# Substitutions in a nanobody designed against a DUF1801 protein

The target is a DUF1801 domain-containing protein from Flavobacteriales.

Target sequence: MHILHELILKIMPDAQLWFLDGKNNEGKIISNPNIGYGLLNLHYTGGKTKAFYQIGMSANTGGISLYIMGIKDKAYLAQTFARQLGKANVSGYCIHFKSLKDLNMTVLEEIIRFGSGPK

Starting nanobody, numbered sequentially along the chain: QVQLVESGGGLVQAGGSLRLSCAASGSISGILAMGWYRQAPGKQRELVAAITSDGIISYADSVKGRFTISRDNAKNTVYLQMNSLKPGDTAVYYCNLFKIENYNPADYWGQGTQVTVSS

In silico complex, binder last:
Amino acid sequence: MHILHELILKIMPDAQLWFLDGKNNEGKIISNPNIGYGLLNLHYTGGKTKAFYQIGMSANTGGISLYIMGIKDKAYLAQTFARQLGKANVSGYCIHFKSLKDLNMTVLEEIIRFGSGPK
Amino acid sequence: QVQLVESGGGLVQAGGSLRLSCAASGSISGILAMGWYRQAPGKQRELVAAITSDGIISYADSVKGRFTISRDNAKNTVYLQMNSLKPGDTAVYYCNLFKIENYNPADYWGQGTQVTVSS
């Protein structure tokens, strides 16, 4: 977590930070905490938008989830990076892995730079 | 809190067609994407097709031109029309729903439906 946080900050030094405690409006814990970096607008049906982070990370006993939220083509991460990334599960918005030592760090940096770019 | 119910799987001859359905119920506000993944024995689960809440569609290269994803927003249901089926399409197909719950990303998965394509 600390190493990944420092890497993201190196790539996104001026990013808005999000500290999300996983609680709903009633104070009930409904998910794991996550840290977010940067700002974008998520687009929903009916022209509705909502501000959110560009990159996020969350950790649990099963590993680390890195979220790349600006992706429009949900096949892009897998098609472009998954073969080269190392030991990770890659989905439309999410890269899930157990340890940073299982990953090609150069490829991970490229993914973070891609996710931090202009949307 | 989200329930996903898949239907439409089964046994079909190569060259045939199937149509999968997935209905979402429960806490369905904040949906960002719905789609289909598949997993064959001994292989990693892979994205087949996805549709975002604002209508962006993605396909795996292996299914482009043969499979079509569509959505009925009123029923919170996604469909996968699978044409020109090949034995290599044999897998368990899983419905996926990705949403943001109070600033927390969450993936939900169906129980899966078996698709078997005989040669």

All structures and outcomes described here are computed, and none comes from a binding experiment.

## 1. A33W

A33W, in CDR1, is predicted to be tolerated. Ala33 lies against target Lys74, and tryptophan keeps that contact while reaching target Tyr93. The nearby binder backbone gains hydrogen bonds to target Thr45, but binder Phe98 leaves target Tyr67. The site appears to have room for bulk without rewarding it. The starting design remains the incumbent.

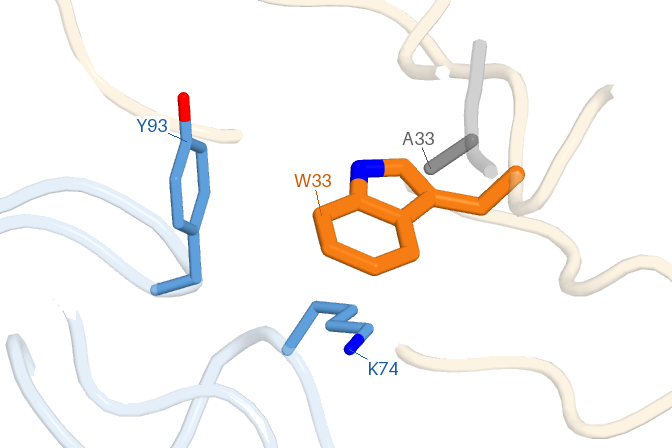
A33W beside target Lys74 and Tyr93, with the old side chain gray, the new one orange and target residues blue. These views use one predicted model apiece and draw its polar contacts as dashes; only those that persist from model to model count as bonds in the text.

## 2. S58W

S58W, in CDR2, is predicted to be severely damaging. Ser58 hydrogen-bonds to target Asp73 and to the backbone of target Lys74. With tryptophan, the nanobody cannot be placed reliably on the target. The large ring probably cannot reproduce the close polar fit of the hydroxyl.

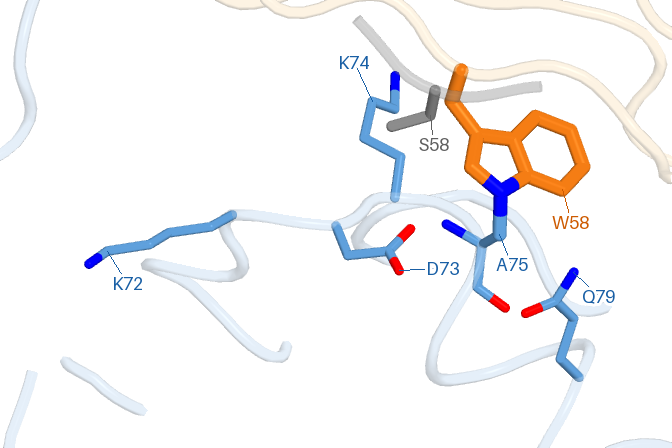
S58W with target Asp73, Lys74 and Ala75.

## 3. Y103I

The CDR3 substitution Y103I is predicted to be damaging. Tyr103 spans target Trp18, Leu20, Lys50 and Phe52, whereas isoleucine reaches only Leu20. A shorter, branched side chain seems unable to cover this broad, largely hydrophobic patch as a flat ring does.

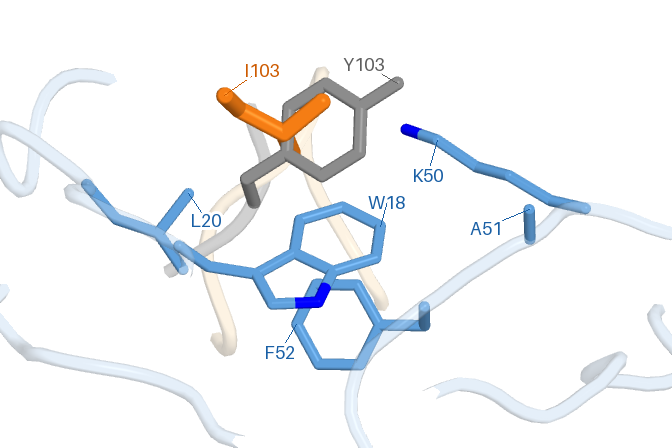
Y103I with target Trp18, Leu20, Lys50 and Phe52.

## 4. G30M+A33Q+P105E

Together, G30M+A33Q+P105E are predicted to be highly damaging. In the incumbent, binder Gly30 grazes target Tyr44, Ala33 meets target Lys74, and Pro105 rests on target Phe52 and Tyr67. The variant yields no dependable binding arrangement. A carboxylate against two aromatic rings is a plausible cause, but the three substitutions cannot be separated.

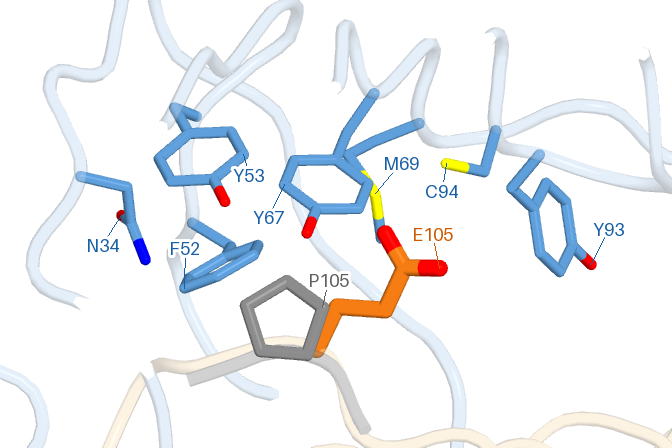
P105E with target Phe52, Tyr67 and Met69.

## 5. I56R

I56R, in CDR2, is predicted to be advantageous. Ile56 only lies against target Lys72. Arginine keeps that contact and adds hydrogen bonds to the backbone of target Ile71 and Lys72, although binder Phe98 loses target Tyr67. The gain may come from a long side chain that can donate hydrogen bonds to backbone carbonyls. This variant becomes the incumbent.

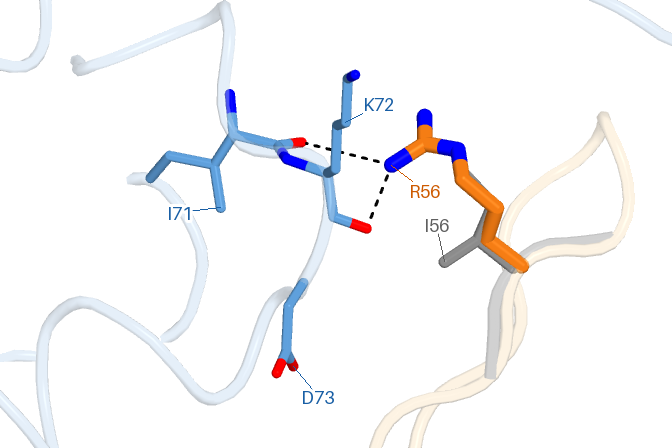
I56R with target Ile71, Lys72 and Asp73.

## 6. D54L

For D54L, also in CDR2, the predicted effect is damaging. Aspartate and leucine both touch target His43. Binder Ile31 and Ser53 gain contacts with target Thr45, while Arg56 loses its hydrogen bond to the target Lys72 backbone. That loss may contribute, but the contacts give no clear explanation.

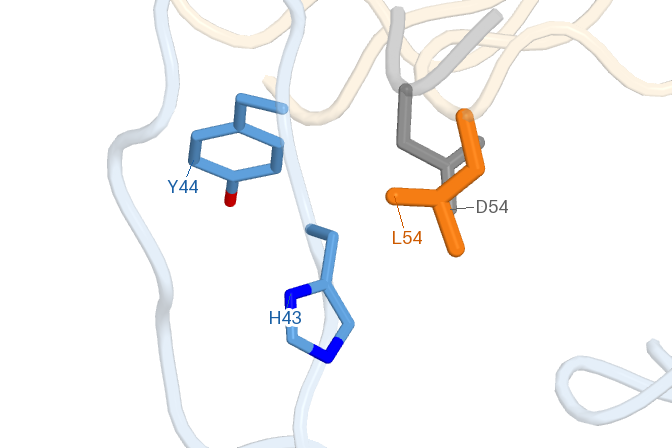
D54L with target His43 and Tyr44.

## 7. P105I

P105I, in CDR3, is predicted to be damaging. Isoleucine keeps the proline's contacts with target Phe52 and Tyr67 and adds target Met69. However, binder Phe98 loses Met69, Asp54 leaves target His43, and Arg56 gives up its bond to target Lys72. Proline restricts the backbone, so it may hold the loop in a shape that suits the rest of the interface.

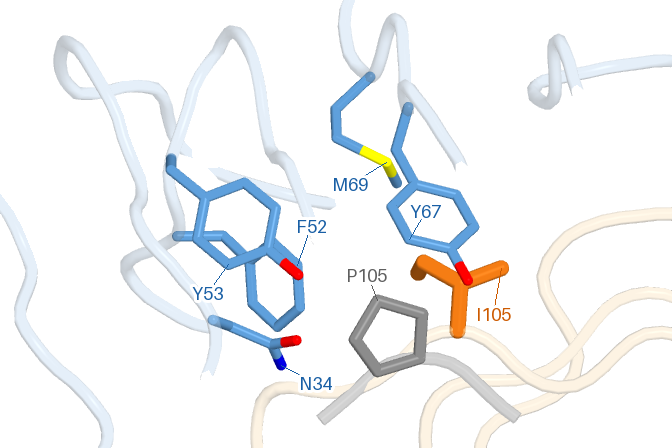
P105I with target Phe52, Tyr67 and Met69.

## 8. I31Y+L32V+S58A

The variant I31Y+L32V+S58A is predicted to be strongly damaging. Binder position 31 only brushes target Tyr44 with either side chain. Valine at binder position 32 keeps Tyr44 but exchanges target Leu42 for Tyr93. Ala58 still sits against target Asp73 and Lys74 but lacks the serine's hydrogen bonds, and CDR2 loses its contacts with target His43. The missing hydroxyl is a likely contributor, though it is not tested alone.

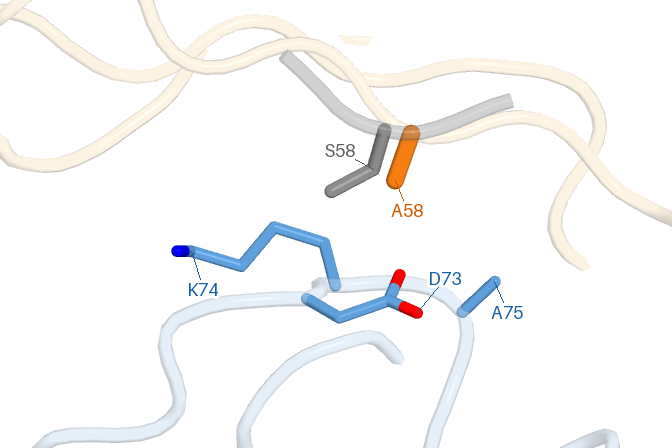
S58A with target Asp73, Lys74 and Ala75.

## 9. A33D+D54L+A106L

The combination A33D+D54L+A106L is predicted to be advantageous. Where alanine offered only nonpolar contact, binder Asp33 forms a salt bridge with target Lys74 and a hydrogen bond to target Tyr93. Binder Leu54 touches target Tyr44 as well as His43. In CDR3, Ala106 had no stable partner, whereas leucine reaches target Ile30 and Ser31. Binder Ile31 also takes over from Leu32 against target Leu42 and Tyr44.

Because D54L alone is predicted to be damaging, the benefit probably comes from the other substitutions or from their interplay with it. All three enter the incumbent.

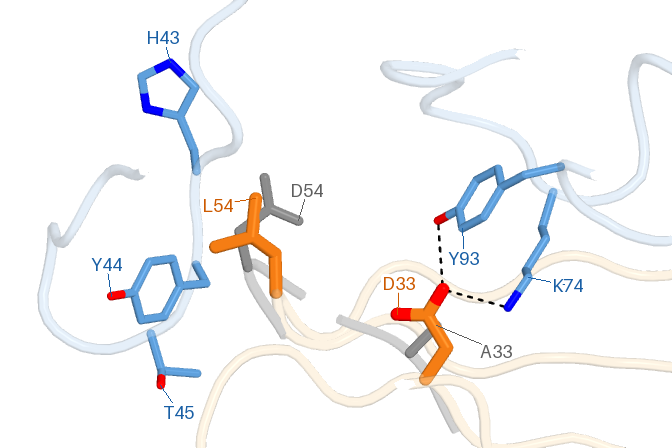
A33D and D54L with target His43, Tyr44, Lys74 and Tyr93.

## 10. I31L+S53A+F98I

I31L+S53A+F98I is predicted to be severely damaging. In the incumbent, binder Ile31 contacts target Leu42, Tyr44 and Lys50, binder Ser53 skims target His43 to Thr45, and Phe98 in CDR3 lies on target Met69 and Tyr93. No trustworthy complex emerges for the variant. Removing the Phe98 ring could leave a hydrophobic gap, but no single substitution can be blamed.

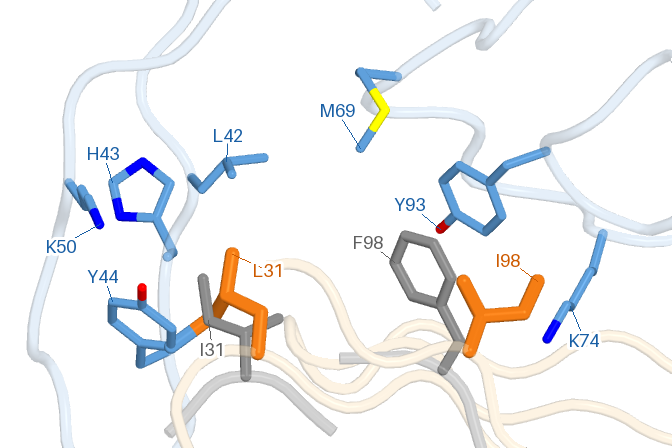
I31L and F98I with target Leu42, Tyr44, Lys50, Met69 and Tyr93.

## 11. S53Y

In CDR2, S53Y is predicted to be tolerated. The serine makes only glancing contact, while the new ring settles against target Tyr44. Neighboring binder Leu54 loses target His43, so the variant may simply trade one contact for another. The incumbent is unchanged.

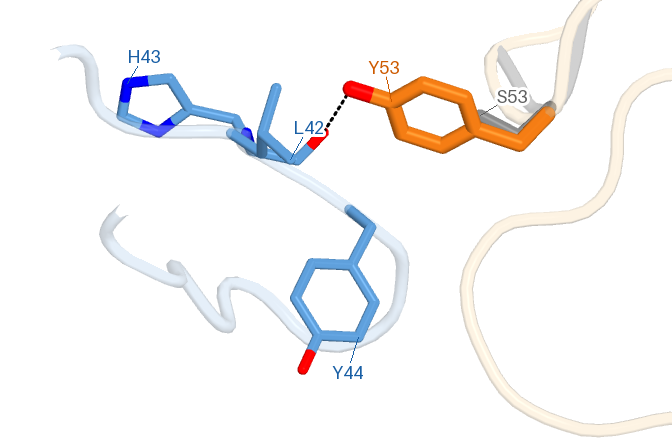
S53Y with target Leu42, His43 and Tyr44.

## 12. L54K+S58I+F98L

A strongly damaging effect is predicted for L54K+S58I+F98L. Binder Lys54 keeps target His43 but loses Tyr44. Ile58 touches target Asp73 without either of the serine's hydrogen bonds, and Leu98 keeps target Tyr93 but loses Met69. The nanobody also shifts on the target. Each substituted site gives up something, so the cost cannot be assigned to one.

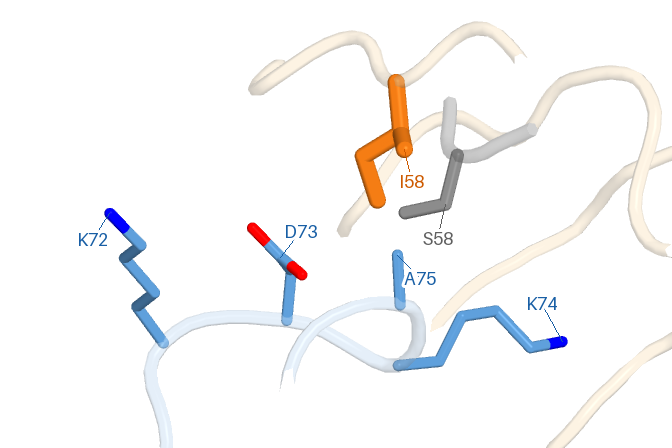
S58I with target Asp73, Lys74 and Ala75.

## 13. I31L

On its own, I31L is predicted to be tolerated. Leucine retains target Tyr44 but loses target Leu42 and Lys50, while binder Leu54 gains target Thr45. The exact packing of this CDR1 residue appears to matter little, which points toward S53A, F98I or the combination as the problem in variant 10. The incumbent keeps isoleucine.

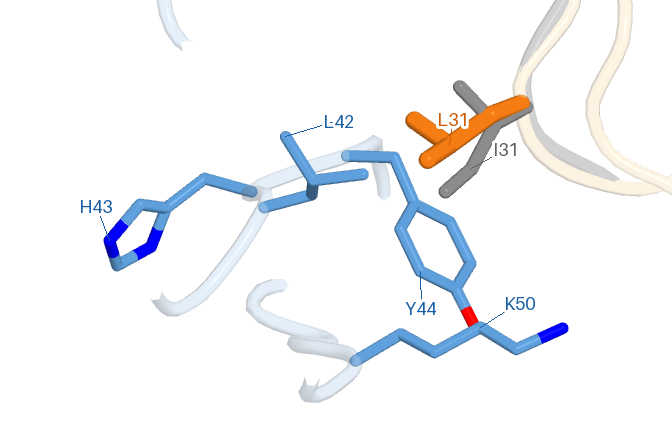
I31L with target Leu42, Tyr44 and Lys50.

## 14. S58L

S58L is predicted to be highly damaging. Leucine still touches target Asp73 and Lys74 but cannot form the serine's hydrogen bonds, and binder framework residue Leu47 loses Lys74. Every variant that replaces Ser58, whether with a small or a large side chain, fares much worse. This suggests that the hydroxyl matters, although only tryptophan and leucine are tested singly.

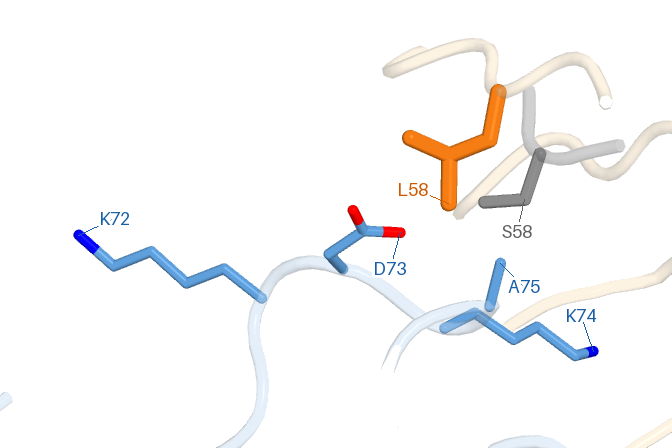
S58L with target Asp73, Lys74 and Ala75.

## 15. F98W

F98W is predicted to be tolerated. Tryptophan lies on target Met69 and Tyr93 just as phenylalanine does. Elsewhere, the binder Tyr59 backbone gains a hydrogen bond to target Gln79, and binder Asn104 loses one to target Asn34. Either aromatic ring seems adequate here, and the incumbent retains Phe98.

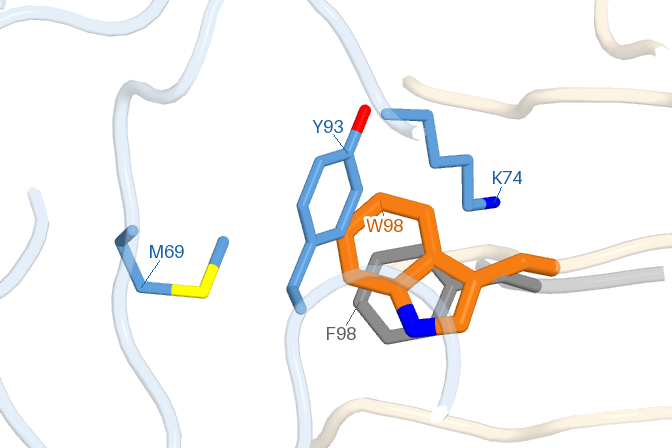
F98W with target Met69, Lys74 and Tyr93.

## 16. N102T

The CDR3 substitution N102T is predicted to be advantageous. Threonine keeps the asparagine's contact with target Asn24 but drops its hydrogen bond to the target Lys23 backbone. In CDR1, binder Leu32 replaces Ile31 against target Leu42 and Tyr44. The local contacts do not explain the gain, though a branched side chain might favor a better loop shape. This variant becomes the incumbent.

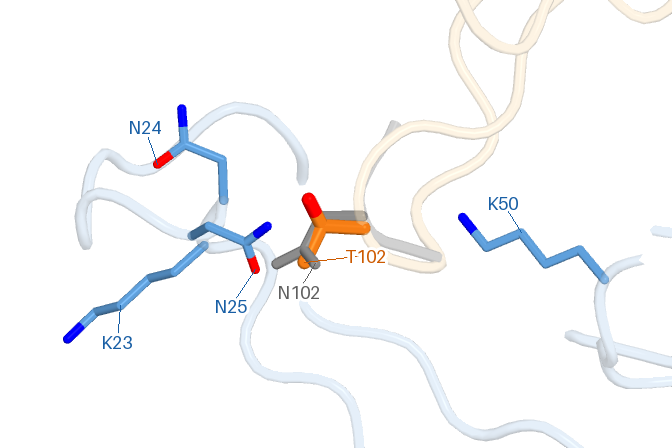
N102T with target Lys23, Asn24 and Asn25.

## The resulting design

The best design carries A33D+D54L+I56R+N102T+A106L. It is predicted to be far better than the starting nanobody, and its interface is modelled with confidence.

Final sequence: QVQLVESGGGLVQAGGSLRLSCAASGSISGILDMGWYRQAPGKQRELVAAITSLGRISYADSVKGRFTISRDNAKNTVYLQMNSLKPGDTAVYYCNLFKIETYNPLDYWGQGTQVTVSS

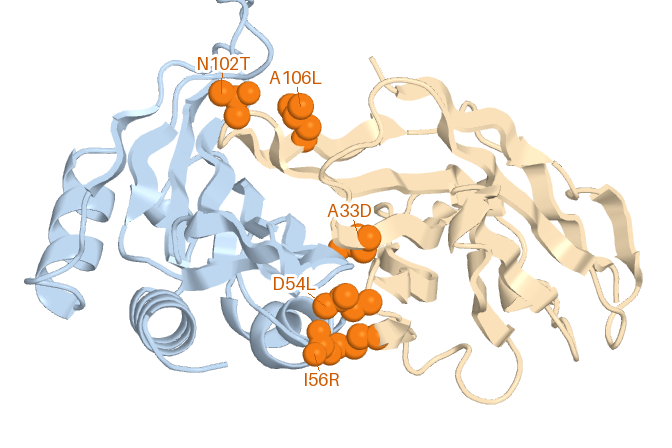
The final complex, with the target pale blue, the binder pale orange and side chains that differ from the start as orange spheres.

## What the predictions favor

Around target Asp73 and Lys74, the predictions favor precise polar contacts. Binder Ser58 supplies a small hydroxyl that bonds to both residues, while binder Leu47 and Ala50 pack against the lysine. Binder Asp33 pairs with its charge and bonds to target Tyr93, although its benefit is seen only in combination. Arginine is preferred to isoleucine at binder position 56, beside target Lys72, even though its backbone hydrogen bonds do not persist in the final model.

The target's hydrophobic patches favor rings in CDR3: Tyr103 across target Trp18, Leu20, Lys50 and Phe52, phenylalanine or tryptophan at 98 on target Met69 and Tyr93, and Pro105 against target Tyr67. At the edges of this loop, threonine is preferred to asparagine at 102, and Leu106 adds contact with target Ile30.

The target strand from Leu42 to Thr45 is covered by binder Leu32 and Leu54, though leucine at 54 is unfavorable when introduced alone. Nearby binder positions 31 and 53 accept some variation. The changes to avoid are replacing Ser58 with a nonpolar or bulky residue and exchanging Tyr103 or Pro105 for isoleucine. Aliphatic residues at 98 are also suspect, though they appear only alongside other substitutions.